Biochemist: This site asks a binder to cover greasy helix side chains while satisfying the charges beside them and the backbone of a nearby strand. The target is a DUF2007 domain-containing protein from a Flavobacteriales bacterium, and the binder is a nanobody.

Target sequence: MNANWAIVYFSTSLHKITLVKSLLEGSEIDAIILNKQNSVYPSLNFEVNIELFVHSDNVIKAKHLIKKNQL

Starting nanobody: QVQLQESGGGLVQPGGSLRLSCAASGRLFNNDSMSWFRQAPGKEREFVAVALWSSGITYYADSVQGRFTVSRDDAKNTVYLQMNSLKPEDTAVYYCAIIRTLTDARSSRYWGQGTQVTVSS

Computed backbone of the complex, before any changes:
Amino acid sequence: MNANWAIVYFSTSLHKITLVKSLLEGSEIDAIILNKQNSVYPSLNFEVNIELFVHSDNVIKAKHLIKKNQL
Amino acid sequence: QVQLQESGGGLVQPGGSLRLSCAASGRLFNNDSMSWFRQAPGKEREFVAVALWSSGITYYADSVQGRFTVSRDDAKNTVYLQMNSLKPEDTAVYYCAIIRTLTDARSSRYWGQGTQVTVSS
Repeated sequence: MNANWAIVYFSTSLHKITLVKSLLEGSEIDAIILNKQNSVYPSLNFEVNIELFVHSDNVIKAKHLIKKNQL
Repeated sequence: QVQLQESGGGLVQPGGSLRLSCAASGRLFNNDSMSWFRQAPGKEREFVAVALWSSGITYYADSVQGRFTVSRDDAKNTVYLQMNSLKPEDTAVYYCAIIRTLTDARSSRYWGQGTQVTVSS
């Protein structure tokens, strides 16, 4: 894996992550989900964030799009 | 493997309404999202709205919130964009898209051909 990936969004809600991913992918920005939920301690899933990563070249544009759409 | 066709665009006066349709041919997956984007002349394509196929959850760009509504007809594999209180700023080619997550690191994007919406006196 030669590309640098950076986090641009996190949420405990997979629905919100999917909305943001759809926004970014539709703007031609690849977005990768890292879902840490369903750990050994499932009663604490509401505290475990799902993270969304983009390539470092797209971080500024991705964050701009997220803010512009009030996510 | 999925083809999308938008329809319902046209010329409308400010304050008017239009309903866009996006018909999908091929199978839709539970983790698909169906989105509307638009592109005005000389501008970048911008997000309008999204519907998550499985949950039915919707989200709207701030500029269209309260005026536009997404709905779907599962039997017809069709998503609709009801556009009310149209403004000249809504003039654009409107595109339907499906974003399909294949793996954590891979997605497919399927686009329609677009339909023109023109809001003018």

Structural biologist: All structures here are models, and the binding effects are predictions calculated from them. Numbering is sequential along each chain, without an antibody scheme. At the start, the nanobody's CDR2 covers target His15, Thr18 and Leu19. CDR3 reaches target Lys21, Glu25 and the strand bearing Ile32 and Ile33, while the framework contacts the remaining helical and loop surface. The best design so far serves as the template for each mutant.

Biochemist: What happens with Tyr59Phe in CDR2, plus Thr103Ser and Ala105Gly in CDR3?

Structural biologist: This mutant ranks better and becomes the template, carrying all three mutations forward. Phe59 gives up tyrosine's hydrogen bonds to the backbone of target Asn69 and Gln70, but lies against Leu19, Asn69 and Leu71. Ala105 rested on target Ile32, whereas Gly105 hydrogen-bonds through its backbone to target Lys21 and the Ile33 backbone. Binder Arg106 now covers Ile32, and neither residue at 103 makes steady contact. Glycine may let the loop approach the strand more closely, though no mutation can be credited alone.

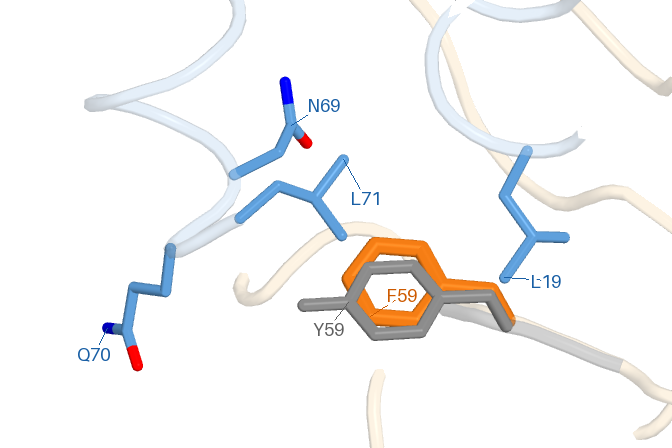
Tyr59Phe beside target Leu19, Asn69, Gln70 and Leu71, with the old side chain gray, the new one orange and target residues blue. In every panel, a dashed line is a polar contact in that particular model; the description keeps to bonds found in a majority of the models.

Biochemist: And Leu52His, in CDR2?

Structural biologist: It ranks far worse. Leucine spans target His15, Thr18 and Leu19, but histidine reaches only Thr18. A flat, polar ring probably suits this largely nonpolar patch poorly. Framework Glu44 and Glu46 also lose their salt bridges to target Lys61 and Lys68.

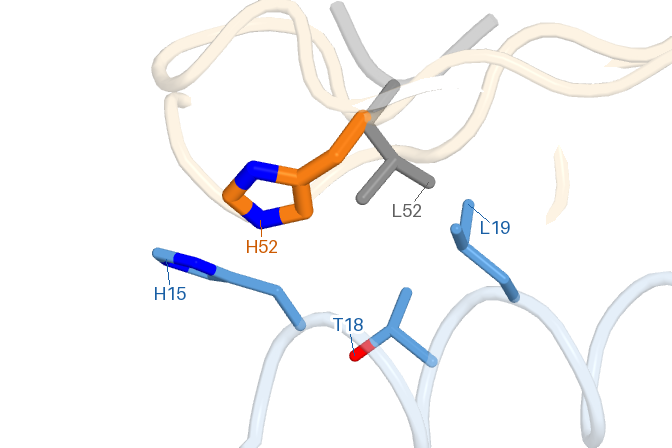
Leu52His with target His15, Thr18 and Leu19.

Biochemist: How about Leu52Val?

Structural biologist: That is expected to hurt too, though less severely. Valine also keeps only target Thr18, while binder Ser55 leaves target His15 and the Glu46 salt bridge goes. Since valine is nonpolar but shorter, reach seems to matter as well as greasiness.

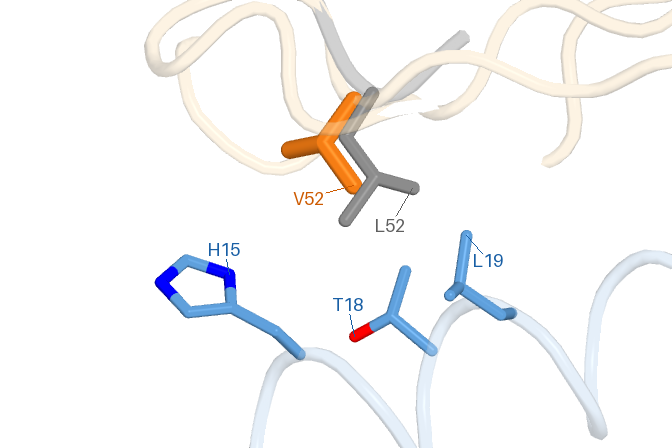
Leu52Val with target His15, Thr18 and Leu19.

Biochemist: What of Ser33Arg in CDR1, Phe59Tyr and, in CDR3, Ile99Leu?

Structural biologist: Together they rank far worse, and no reliable binding arrangement emerges. In the template, Ser33 hydrogen-bonds to target Ser22, and Ile99 rests on Ser22 and Glu25. Tyr59 was accommodated in the starting design, so suspicion falls on arginine's bulk or leucine's different branching.

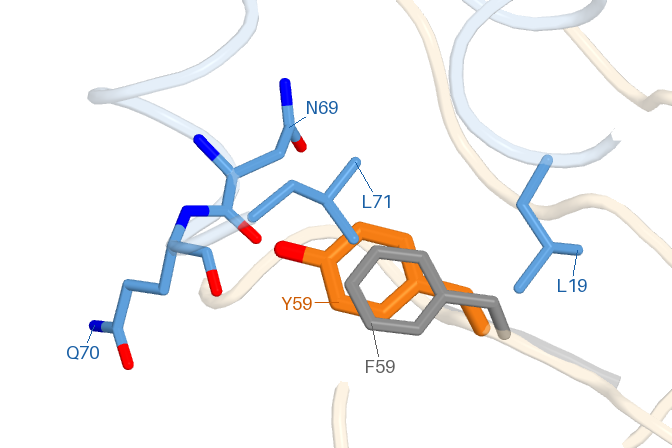
Phe59Tyr laid onto the template's pose, near target Leu19, Asn69, Gln70 and Leu71.

Biochemist: Take Thr101Gln, Arg106Lys and Arg109Met, all in CDR3.

Structural biologist: They are expected to hurt badly, and the model cannot place the nanobody with confidence. Thr101 lay against target Lys21, and Arg106 against Ile32. Arg109 formed salt bridges with target Glu25 and Asp30, which uncharged methionine cannot do. That is a plausible cause, but it is not isolated.

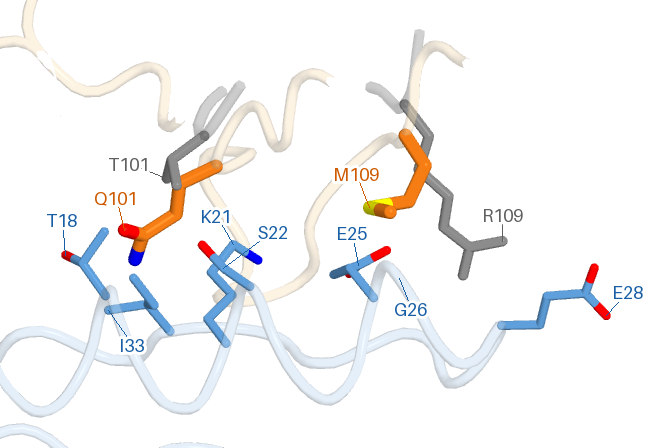
Arg109Met and Thr101Gln laid onto the template's pose, near target Lys21, Glu25 and Glu28.

Biochemist: And Ser35Gln in CDR1, with Thr101Trp and Gly105Leu?

Structural biologist: The mutant ranks far worse, with no dependable pose. Ser35 only grazed target Ser22, Thr101 met Lys21, and Gly105 bonded to Lys21 and Ile33. Every replacement is larger, so crowding is a reasonable guess.

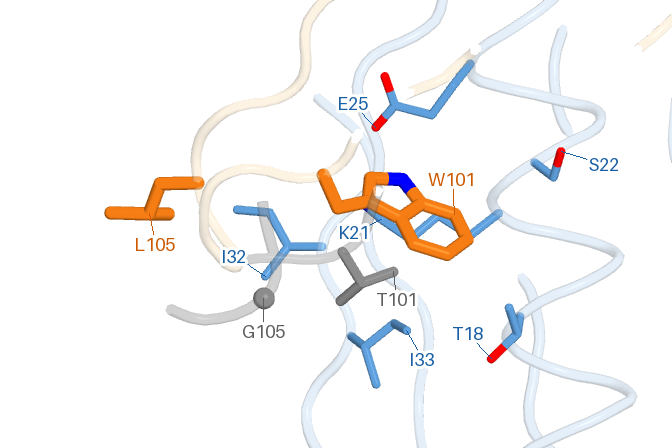
Thr101Trp and Gly105Leu near target Thr18, Lys21, Ile32 and Ile33.

Biochemist: What do Leu52Phe, Thr101Leu and Asp104Glu do?

Structural biologist: They are expected to hurt considerably. Phe52 keeps target Thr18 and Leu19 but misses His15, as does binder Ser55 now. Leu101 still meets target Lys21, and Glu104, like aspartate, merely brushes the strand. Binder Ser107 no longer rests on target Glu25. Losing His15 echoes the other changes at 52, although the blame may be shared.

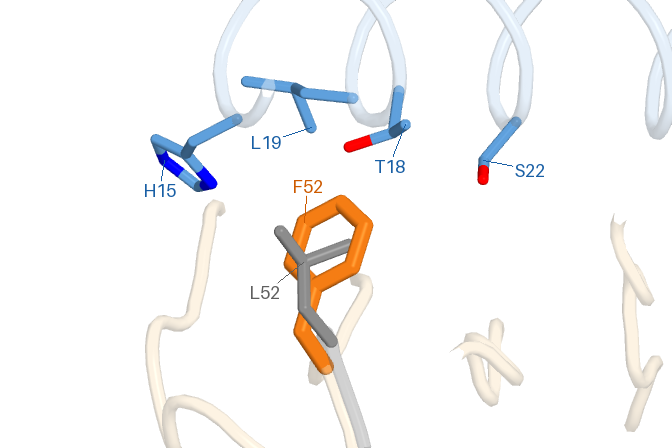
Leu52Phe with target His15, Thr18, Leu19 and Ser22.

Biochemist: Suppose we take Ser33Ala, Phe59Ser and Ile99Leu.

Structural biologist: That ranks far worse, leaving the placement uncertain. Alanine lacks the hydroxyl that bonded to target Ser22, and serine is probably too small to replace a ring across target Leu19 and Leu71. Leu99 also alters the shape facing Ser22 and Glu25.

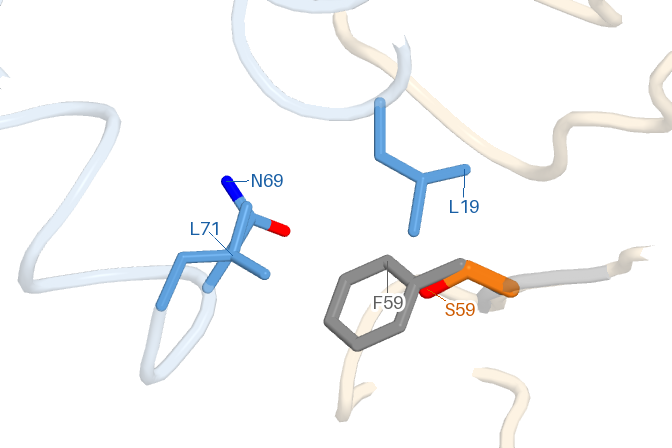
Phe59Ser laid onto the template's pose, near target Leu19, Asn69 and Leu71.

Biochemist: How do Val50Pro in CDR2, Asp104Gly and Gly105Ser fare?

Structural biologist: Far worse than the template, and no convincing complex appears. Val50 and Asp104 had only glancing target contacts, but proline could distort the nanobody's own strand. Moving the glycine from 105 to 104 might also reshape the backbone that meets target Ile33.

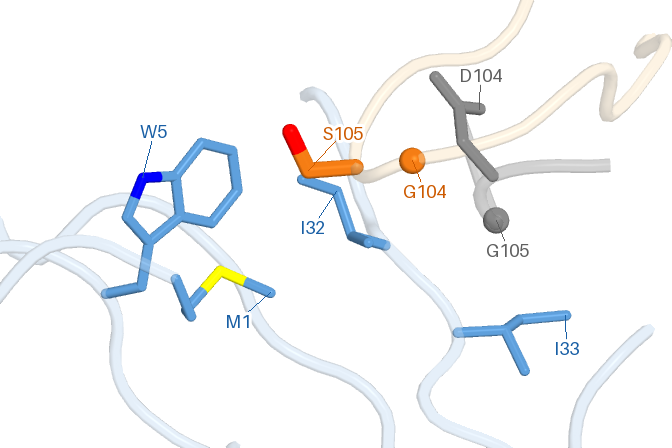
Gly105Ser and Asp104Gly laid onto the template's pose, near target Trp5, Ile32 and Ile33.

Biochemist: Consider Thr101Leu, Gly105Pro and Arg109Lys.

Structural biologist: A much worse ranking results, without a trustworthy pose. The original residues engaged target Lys21, Ile33 and the Glu25 and Asp30 carboxylates. Lysine retains the charge, but proline restricts the backbone and has no amide hydrogen to donate, making it a plausible obstacle to pairing with the strand.

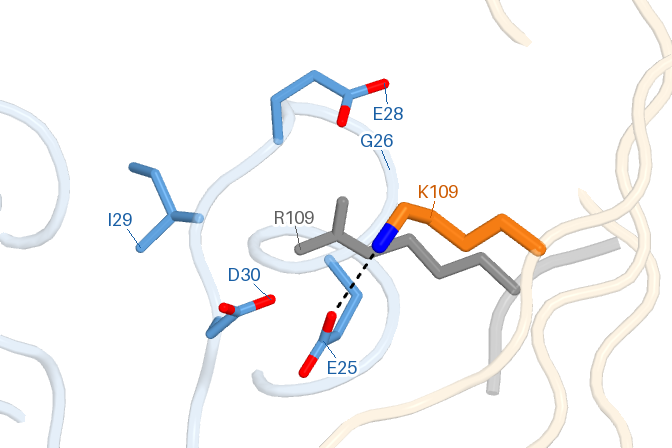
Arg109Lys near target Glu25, Glu28 and Asp30.

Biochemist: What about Leu52Gln and Ile57Asp in CDR2, with Arg109Tyr?

Structural biologist: This mutant ranks far worse, and it docks differently. Gln52 leaves the target's His15 patch for target Asp57 and Asn58. The binder's own Asp57 has no steady partner, where isoleucine covered His15. Tyr109 trades the salt bridges for a hydrogen bond to target Lys63. Removing both nonpolar cover and positive charge probably undermines the original pose.

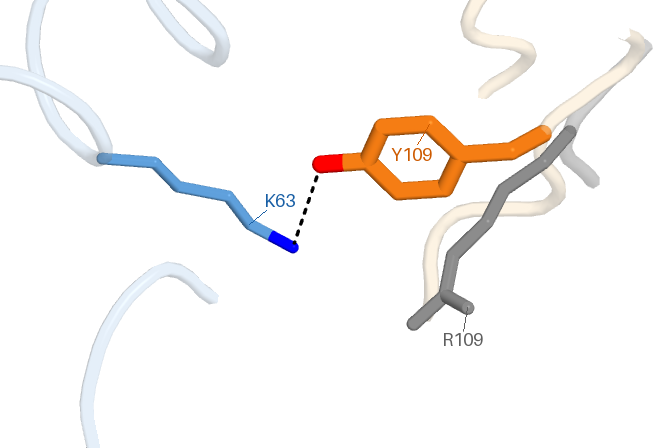
Arg109Tyr near target Lys63, with the old binder laid onto the new pose.

Biochemist: And Ile57Arg, Gly105Leu and Arg109Lys?

Structural biologist: These are expected to hurt greatly. Arg57 still touches target His15, and Lys109 keeps the salt bridges, though it loses target Glu28. Leu105 gives up glycine's hydrogen bonds and takes binder Arg106's place on target Ile32. Binder Asp104 now bonds to the Ile33 backbone, as it did at the start, which suggests that the loop has slipped back.

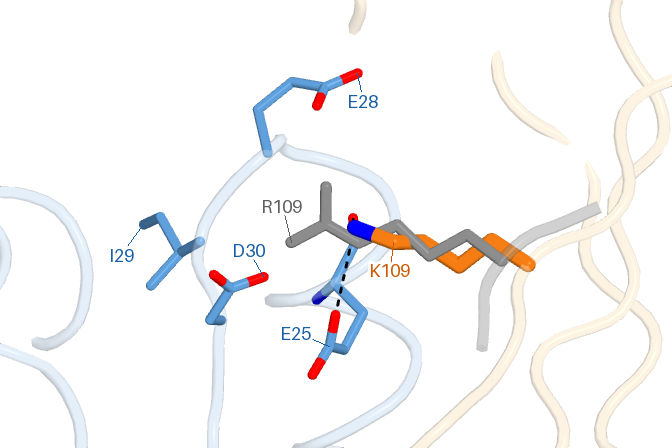
Arg109Lys with target Glu25, Glu28, Ile29 and Asp30.

Biochemist: What does Gly105Phe do alone?

Structural biologist: It ranks far worse. The ring settles on target Ile32, but the backbone bonds to Lys21 and Ile33 vanish. Binder Arg106 and Ser107 also lose their packing on target Ile32 and Glu25. With only one mutation involved, this is the clearest sign that a close backbone approach is worth more here than added hydrophobic surface.

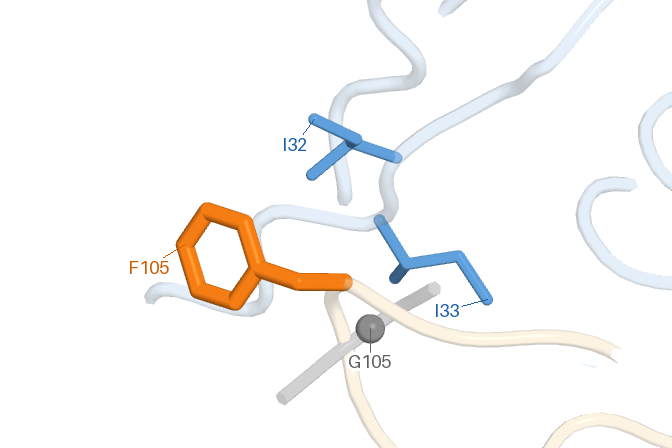
Gly105Phe with target Ile32 and Ile33.

Biochemist: And Phe59His?

Structural biologist: This one is expected to help, and it becomes the template. Histidine keeps a ring against target Leu19 and Leu71 and adds a hydrogen bond to the Asn69 backbone. Binder Phe47 and Val50 gain contact with target Asn69 and Leu19, although Ser55 leaves target His15 and Ser107 loses a hydrogen bond to Glu25. A polar ring seems suited to this boundary between leucines and exposed backbone.

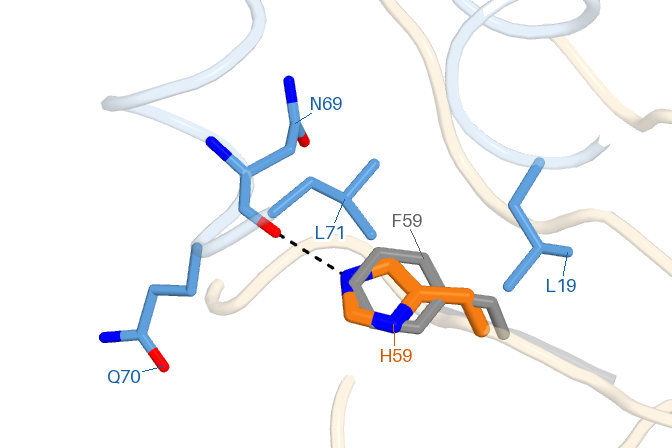
Phe59His with target Leu19, Asn69, Gln70 and Leu71.

Biochemist: What follows from Ser107Asp, in CDR3?

Structural biologist: It is expected to hurt severely, and the pose becomes unreliable. Serine hydrogen-bonds to target Lys21 while resting against Glu25. Aspartate might seem a natural partner for the lysine, but it is larger and would bring negative charge next to that glutamate. Repulsion or crowding could explain the result.

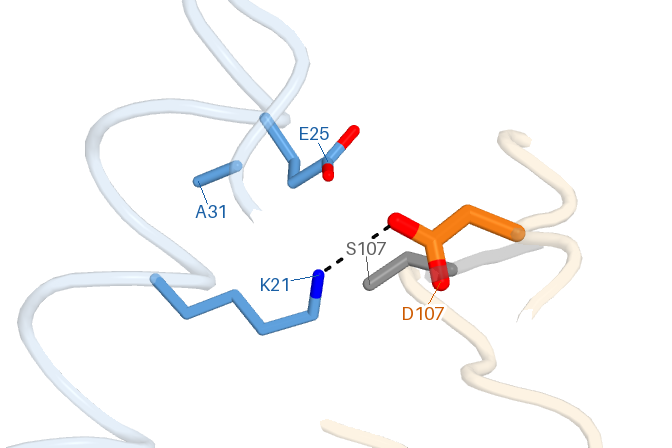
Ser107Asp near target Lys21, Glu25 and Ala31.

Biochemist: How about Leu52Trp, Ile99Thr and Ser107Glu?

Structural biologist: The combination ranks far worse, with no well-defined docking. Tryptophan may overfill leucine's space by target His15, Thr18 and Leu19. Threonine offers less nonpolar surface to target Ser22 and Glu25, and Glu107 again puts an acid near Glu25. Their effects cannot be separated.

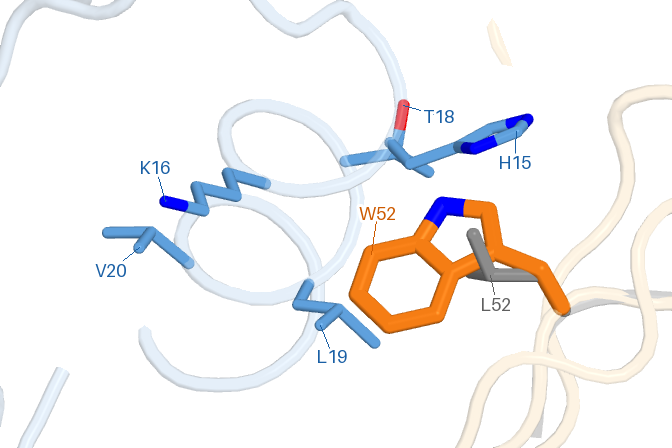
Leu52Trp laid onto the template's pose, near target His15, Thr18 and Leu19.

Biochemist: And Ile99Leu, Gly105Asp and Ser107Asn?

Structural biologist: These are expected to hurt substantially, and again no credible pose is found. All three alter residues that lay along target Lys21, Ser22 or Glu25. Losing glycine may be enough, so this does not show whether neutral asparagine alone would fit at 107.

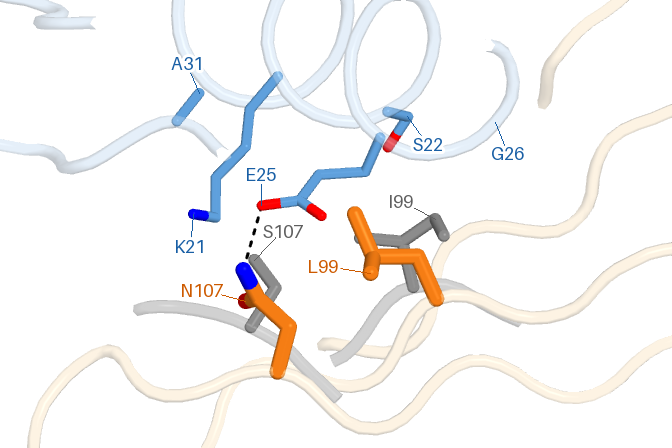
Ile99Leu and Ser107Asn near target Lys21, Ser22 and Glu25.

Biochemist: What about Asp104Tyr?

Structural biologist: It ranks about the same, so the template stays. Aspartate only skims target Ile32, and tyrosine does little more with Ile32 and Ile33, while binder Phe37 loses contact with target Leu23. The side chain at 104 apparently contributes little to the interface.

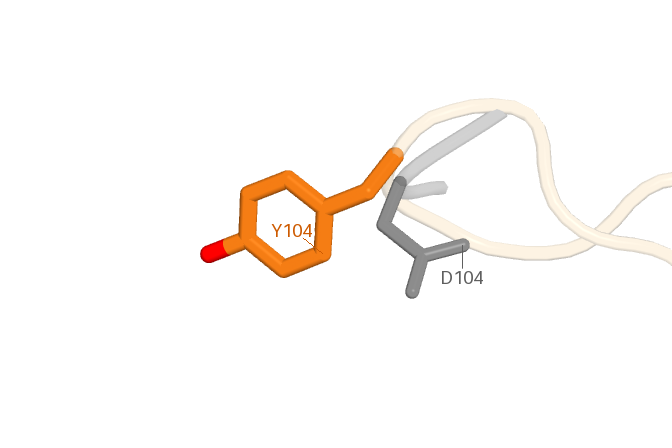
Asp104Tyr, with no target residue close enough to be drawn.

Biochemist: Which design comes out best overall?

Structural biologist: The one carrying Tyr59His, Thr103Ser and Ala105Gly relative to the start. It ranks far better than the starting nanobody and its interface is confidently predicted, though real binding is unknown.

Final nanobody: QVQLQESGGGLVQPGGSLRLSCAASGRLFNNDSMSWFRQAPGKEREFVAVALWSSGITHYADSVQGRFTVSRDDAKNTVYLQMNSLKPEDTAVYYCAIIRTLSDGRSSRYWGQGTQVTVSS

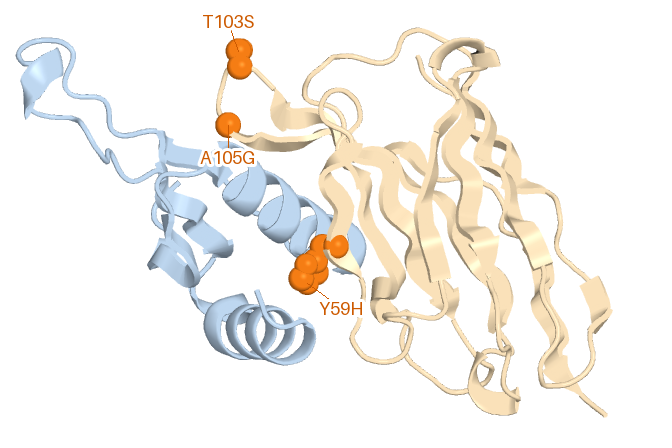
The final complex, with the target pale blue, the binder pale orange and side chains that differ from the start as orange spheres.

Biochemist: So what does this target want from a binder?

Structural biologist: The predictions favor leucine at binder position 52, spanning target His15, Thr18 and Leu19. At 59 they favor histidine, which both covers target leucines and bonds to the Asn69 backbone. In CDR3 they favor glycine at 105, bonding to target Lys21 and Ile33, and a small, neutral serine at 107.

The best model also keeps binder Arg109 on target Glu25 and Asp30, Ser33 and Ile99 at target Ser22, Ile57 on His15, Thr101 on Lys21 and Arg106 on Ile32. These were changed only in combinations, so their individual importance is less certain. Its framework adds aromatic packing from Phe37, Phe47 and Trp111, and a salt bridge from Glu44 to target Lys61. Position 104 looks tolerant, but the predictions argue against bulk at 105, an acid at 107, and a shorter or polar side chain at 52.